# Substitutions in a nanobody against a YceI-like protein

The target was a bacterial lipid/polyisoprenoid-binding YceI-like domain-containing protein.

Target sequence: MSATTELQIPAGTWAVDASHTEVGFVARHLMVSKVRGTFREVSGTVEIAEDVTKSTVDVTAQIASVETGSADRDTHLKSGDFFDAETYPTMHFVSTSFDGATLTGDLTIKDVTKPVSFEVDFGGVGQDPWGNTKAGFEATTTVNRKDWGLTWNAAVEGGGVLVSDKITINIDVQLAKQA

Starting nanobody, numbered sequentially along the chain: EVQLVESGGGLVQPGGSLRLSCAASGRTSSLDIMAWFRQAPGQEREFVAGIFLKYGITLYADSVRGRFTNSRDNSKNTLYLQMNSLRAEDTAVYYCAAKEDDWIPSKSDPGFWDYWGQGTLVTVSS

In silico complex, binder last:
């Protein structure tokens, strides 16, 4: 089966397997390096239809689960300068269309909802040691954080800024088939 | 553990120049940012200039931009502040500070800095 035209994944309800899922992001720092982070607490469901283009996705990530390798940055990201996790503890994606390669949906961060499109790559279907059917997907997109009001920055000498506006989102998700 | 020792303070006339030094010792390889702060009598400690050690990228307070220059000597773990065109309002105790993380939520908040020197007095006589 071609990876670009048809998915060979059983129809039904699939749940996000948080322990094998990574919602990652990358920003540029000081224009010369990268900051990488992940959200570790992710949940949701994927309904795979017989016609895969009718499939749906509803996924939530907990903002408090962000990890970037810097305690000051993780605390700062949860503050009102960024996600304001005390007021907005989650971010939420609900799909609106899927054409077999591009998944489009509404991404809500804080009080802002904007459409986002992910390029999706199917990694396959298999079974774990307990007989559960699992499926793997990768998804990637690039967004501008300012679209959700995440505008904090600091200028440095030489015309640069501390953090890029463009954010790459890289997702490695495992799904577990429900009964 | 990191220790920071400032030197080079003194009395100078308005329009004059001074060069401050901050020597870092101990576990200095863990440092990502070094900076200068200053505190005039009765004032809060304020950020003056900083440098991201790995990249050489600098930060300046608006009040000193164009007059003060940060530089460093990595072979000696020493941060320098060249202060030119000094004014009476530059009179303060100048402190060296360092941070073990290259992320700085607010450069002007002293609470984000991990290590501090004892300070060196600069007096610009009017």

All structures and changes in binding described here were predicted, not measured.

## Round 1: Asp102→Ser

Asp102, in the nanobody's CDR3, lay against target His29 and formed a backbone hydrogen bond with it. With serine, predicted affinity was lower, and the starting design remained the parent sequence. Ser102 only grazed His29, so weakened contact was the likely cost in this background.

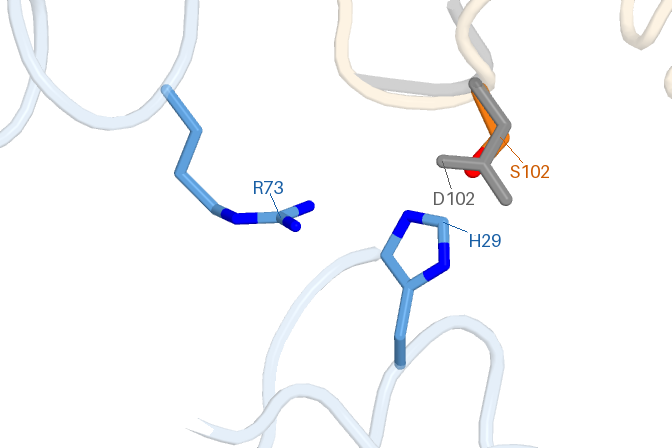
Asp102→Ser near target His29 and Arg73, with the old side chain gray, the new one orange and target residues blue. Dashes in these pictures mark polar contacts in a single prediction; a bond that most other predictions lack is treated as absent in the text.

## Round 2: Asp102→Tyr/Trp103→Asp

Next to Asp102, Trp103 nestled among target His29, Arg73, Phe82, Trp152 and Val163 and hydrogen-bonded to His76. The modelled interface deteriorated sharply, and no reliable binding arrangement emerged. A small carboxylate probably suited these largely nonpolar surroundings poorly, although the tyrosine may have contributed.

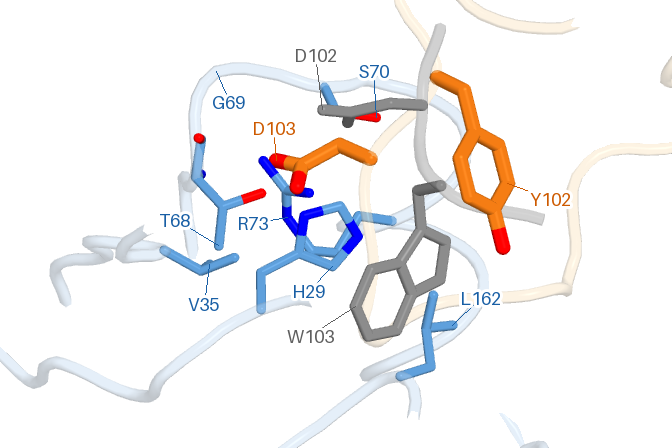
Asp102→Tyr/Trp103→Asp overlaid on the parent's pose, near target His29, Val35, Arg73 and Leu162.

## Round 3: Phe52→Leu/Leu59→Tyr

In CDR2, Phe52 rested on target Leu30 and Leu162, and Leu59 on Val156. The variant came out far behind in the prediction and could not be placed with confidence. Shrinking one side chain while enlarging the other may have spoiled the fit to this hydrophobic patch.

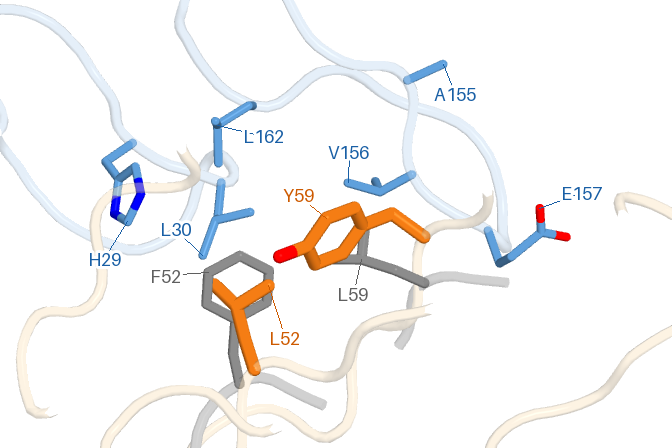
Phe52→Leu/Leu59→Tyr near target Leu30, Val156 and Leu162.

## Round 4: Asp101→Tyr/Trp103→Gln

Asp101 in CDR3 hydrogen-bonded to target Ser70 and sat near the like-charged Asp72, while Trp103 reached toward target Phe82 and Trp152. The pair was predicted to be very harmful, leaving no dependable model of the complex. Glutamine lacks the indole's broad nonpolar face, a plausible cause that could not be separated from the change at 101.

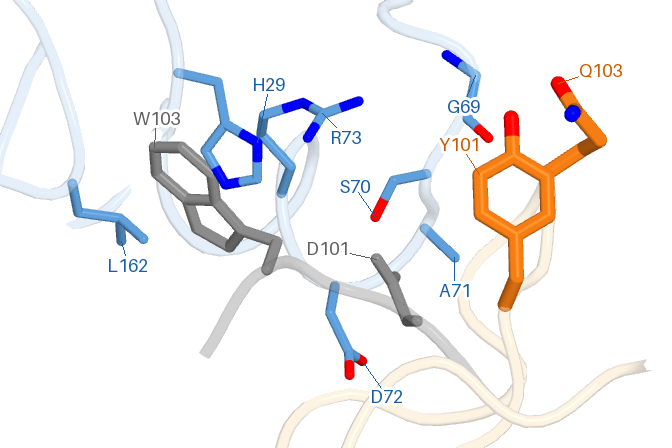
Asp101→Tyr/Trp103→Gln overlaid on the parent's pose, near target His29, Ser70, Asp72 and Arg73.

## Round 5: Phe52→His/Phe112→Asn

Phe52 covered target Leu30 and Leu162, whereas Phe112 in CDR3 just brushed target Asp72. This variant was greatly inferior by the score, and its position on the target was uncertain. Polar histidine may have matched the leucines badly, or Phe112 may have supported its own loop.

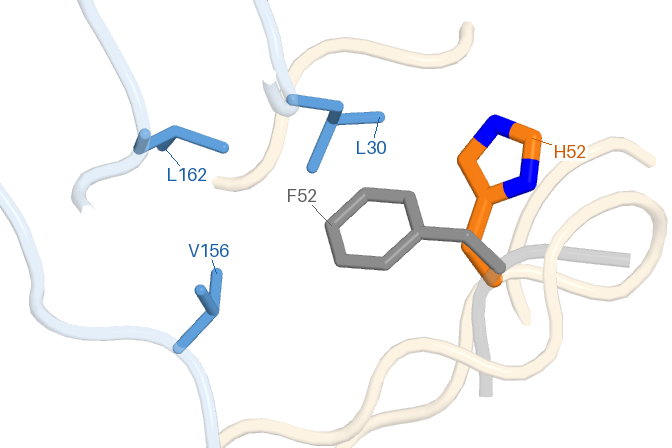
Phe52→His near target Leu30, Val156 and Leu162.

## Round 6: Thr58→Pro

Thr58 in CDR2 shared a main-chain hydrogen bond with target Glu157. Proline was predicted to be harmless but offered no clear gain, and it was not kept. It retained the bond and also leaned against Glu157. Because proline has no amide hydrogen, the bond presumably used the nanobody's carbonyl oxygen.

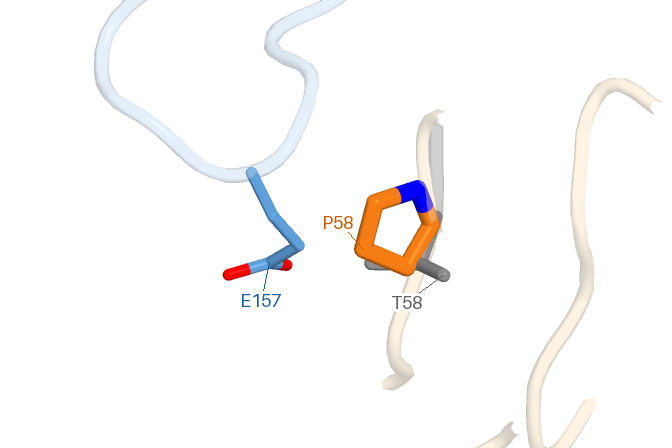
Thr58→Pro beside target Glu157.

## Round 7: Trp103→Leu

This substitution changed only the CDR3 tryptophan, which contacted the target's aromatic cluster and hydrogen-bonded to His76. Predicted affinity was much lower, with no trustworthy pose. Hydrophobicity alone evidently did not suffice: the site probably required the indole's size, flat shape or hydrogen-bond donor.

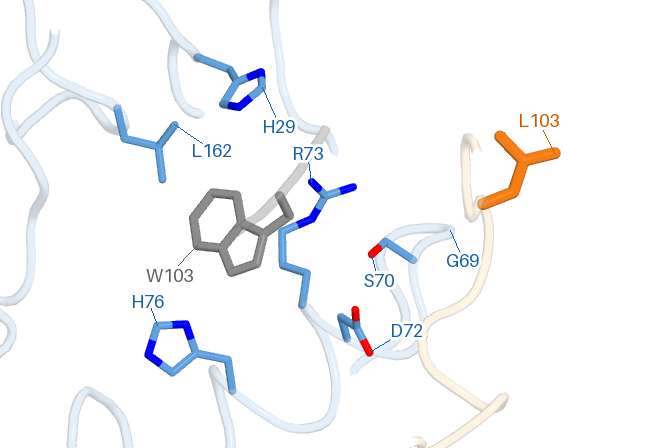
Trp103→Leu overlaid on the parent's pose, near target His29, Arg73, His76 and Leu162.

## Round 8: Ile57→Tyr/Thr58→His/Ser106→Asn

Ile57 in CDR2 touched target Leu30 and Val156, Thr58 bonded to the Glu157 backbone, and Ser106 in CDR3 had no lasting target contact. The modelled interface improved, and the variant became the parent sequence.

Tyr57 kept the isoleucine's contacts, reached target Met31 and hydrogen-bonded to the Leu30 backbone. His58 preserved the main-chain bond and packed against Glu157. Asn106 remained uninvolved, while Phe112 settled onto target Asp72. Broader CDR2 coverage was a likely benefit, but no substitution could be credited individually.

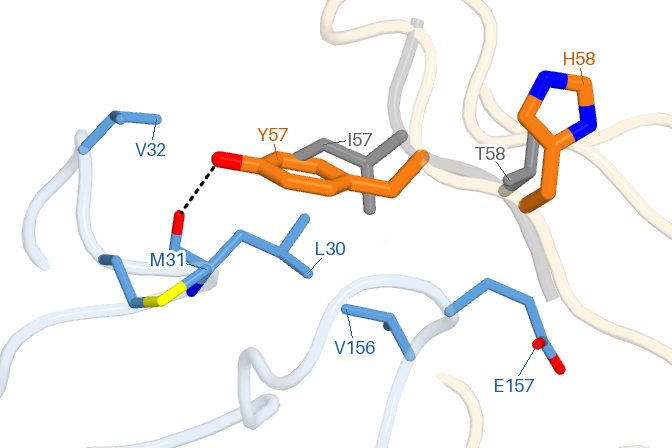
Ile57→Tyr/Thr58→His near target Leu30, Met31, Val156 and Glu157.

## Round 9: Lys99→Arg

Lys99 in CDR3 formed a salt bridge with target Asp72. Arginine came out ahead in the prediction and was carried forward. The bridge persisted, while Trp103 gained contact with target Val35 and lost it with Leu162. The planar guanidinium group may have paired more favorably with the carboxylate or subtly repositioned the loop.

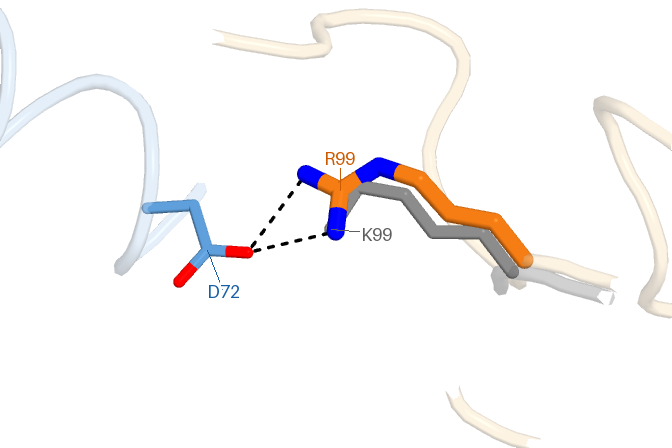
Lys99→Arg beside target Asp72.

## Round 10: Phe52→Met/Tyr57→Ser/Asp102→Glu

In the current parent, Phe52 and Tyr57 both lay on target Leu30 and Val156, Tyr57 also met Met31, and Asp102 hydrogen-bonded to His29. By the score, the variant was markedly inferior and was discarded.

Met52 touched target Leu30 and Leu162, Ser57 retained only Val156, and Glu102 met His29 without hydrogen bonding. Losing aromatic surface and those bonds probably outweighed new contacts from Tyr55 to target Ser33 and Arg65 to target Glu157.

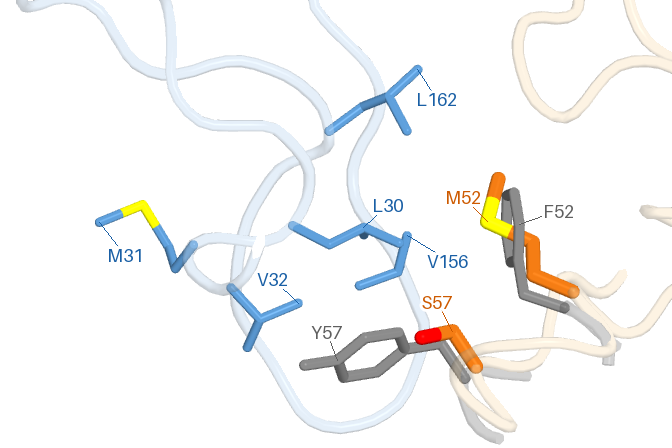
Phe52→Met/Tyr57→Ser near target Leu30, Met31, Val156 and Leu162.

## Round 11: Pro105→Ala

Pro105 in CDR3 sat against target His76. Alanine was predicted to be severely harmful, so proline stayed. Ala105 still touched His76, and Trp103 traded target Val35 for Leu162. These small differences hardly explained the penalty; proline's rigidity may have held the loop in shape.

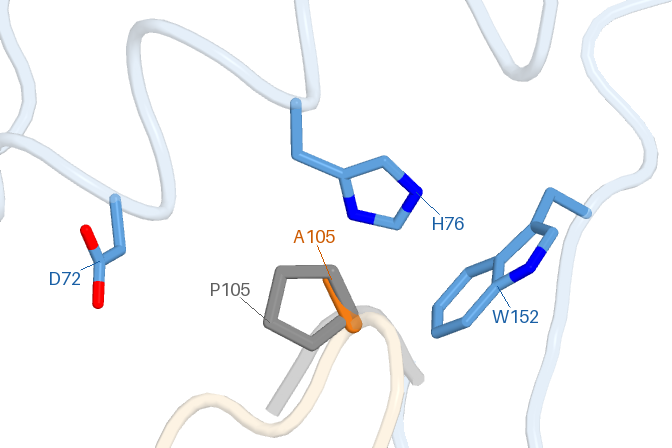
Pro105→Ala near target Asp72, His76 and Trp152.

## Round 12: Asp101→Asn/Asp102→Asn

These CDR3 aspartates hydrogen-bonded to target Ser70 and His29, respectively, with Asp101 close to the negative Asp72. The modelled interface deteriorated greatly, and the parent sequence stood.

Asn101 kept the Ser70 bond without the apparent repulsion. Asn102 kept the backbone bond and touched His29 and Leu30, but lost the other hydrogen bond to His29. The contacts gave little explanation for so large a decline.

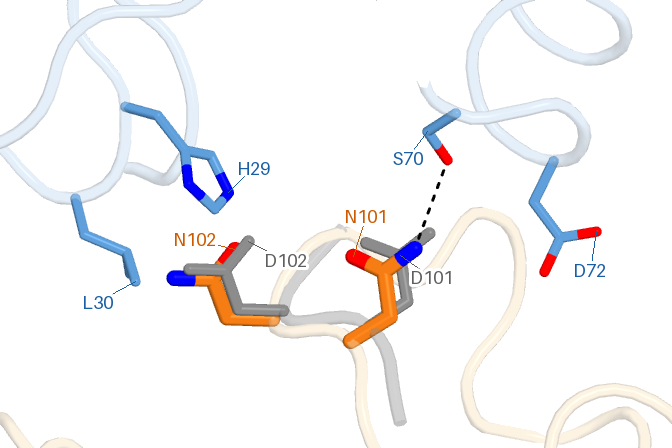
Asp101→Asn/Asp102→Asn near target His29, Leu30, Ser70 and Asp72.

## Round 13: Tyr55→Glu/Asp102→Ser

Tyr55 in CDR2 rested on target Leu30 and Val32, and Asp102 hydrogen-bonded to His29. Predicted affinity was higher, and both substitutions entered the parent sequence.

Glu55 touched only Leu30. Ser102 preserved the hydrogen bonding to His29 and packed against it, while Trp103 left His29 and regained target Leu162. Serine had fared differently in round 1, so its effect may have depended on the surrounding sequence, or Glu55 may have supplied the gain.

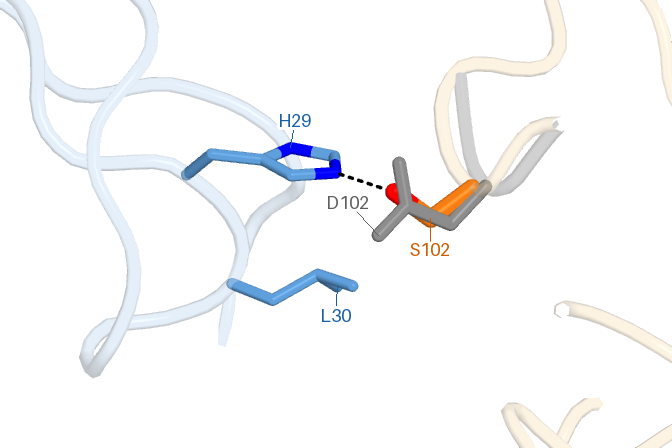
Asp102→Ser near target His29 and Leu30.

## Round 14: Phe52→Ser/Tyr57→Pro/His58→Thr

Phe52 and Tyr57 together covered target Leu30, Met31, Val156 and Leu162, while His58 engaged Glu157. The variant fell far behind in the prediction and was dropped.

Ser52 made no stable contact, Pro57 reached Leu162 but lost Met31, and Thr58 kept only the main-chain bond. Glu55 also left target Leu30, and Ser102 lost its backbone bond to His29. Removing the aromatic rings probably unsettled the interface beyond CDR2.

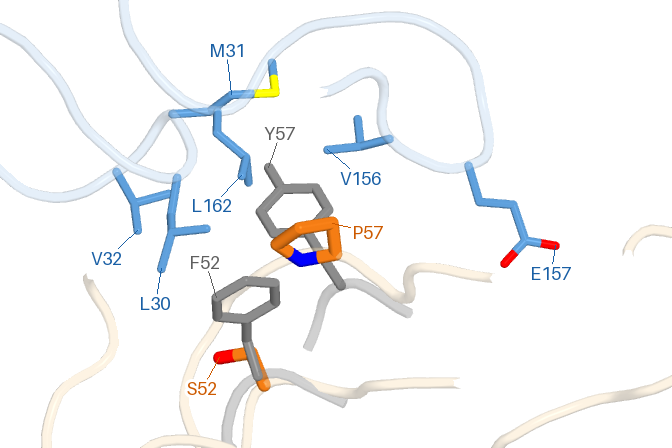
Phe52→Ser/Tyr57→Pro near target Leu30, Met31, Val156 and Leu162.

## Round 15: Asp101→Asn/Ser102→Asp

Asp101 bonded to target Ser70 near Asp72, and Ser102 both packed against and hydrogen-bonded to target His29. Predicted affinity was far lower, so neither substitution was kept.

Asn101 retained the Ser70 bond, and Asp102 retained packing and the backbone bond but not the other hydrogen bond to His29. The substitution shared with round 12 suggested that the charge at 101 mattered, although it was never tested alone.

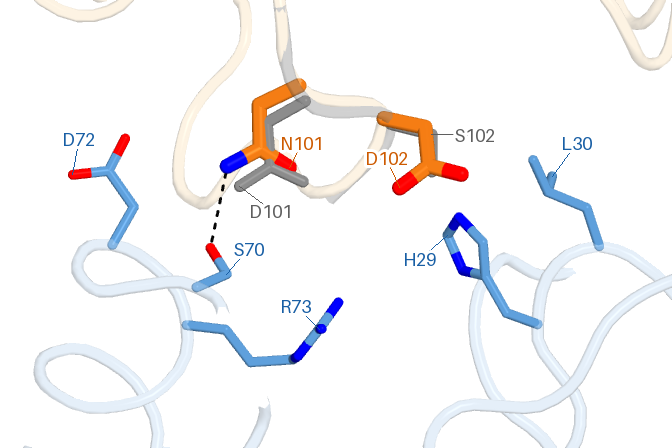
Asp101→Asn/Ser102→Asp near target His29, Ser70, Asp72 and Arg73.

## The final design

The best design came from round 13 and carried Tyr55→Glu/Ile57→Tyr/Thr58→His/Lys99→Arg/Asp102→Ser/Ser106→Asn. It was far superior to the start by the score, and its interface was modelled with confidence.

Final sequence: EVQLVESGGGLVQPGGSLRLSCAASGRTSSLDIMAWFRQAPGQEREFVAGIFLKEGYHLYADSVRGRFTNSRDNSKNTLYLQMNSLRAEDTAVYYCAAREDSWIPNKSDPGFWDYWGQGTLVTVSS

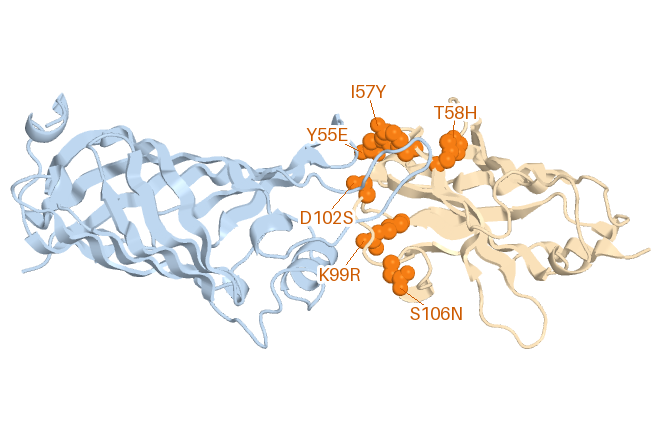
The final complex, with the target pale blue, the nanobody pale orange and side chains that differ from the start as orange spheres.

## What the predictions favored

In CDR3, the predictions favored tryptophan at 103, lodged against target Val35, Arg73, Phe82, Trp152, Leu162 and Val163 and bonded to His76. They also preferred rigid proline at 105 and arginine over lysine at 99, opposite target Asp72. Less certainly, they favored aspartate at 101 and a short polar residue at 102 able to hydrogen-bond to target His29.

In CDR2, they favored phenylalanine at 52 and tyrosine at 57 over the hydrophobic patch around target Leu30, Val156 and Leu162, though both were tested only in combinations. Position 58 held target Glu157 through the backbone and tolerated varied side chains, while framework Arg65 supplied a salt bridge to the same glutamate.

The predictions argued against replacing Trp103 or Pro105, stripping the aromatic side chains from 52 and 57, or neutralizing Asp101 merely because a like charge lay nearby.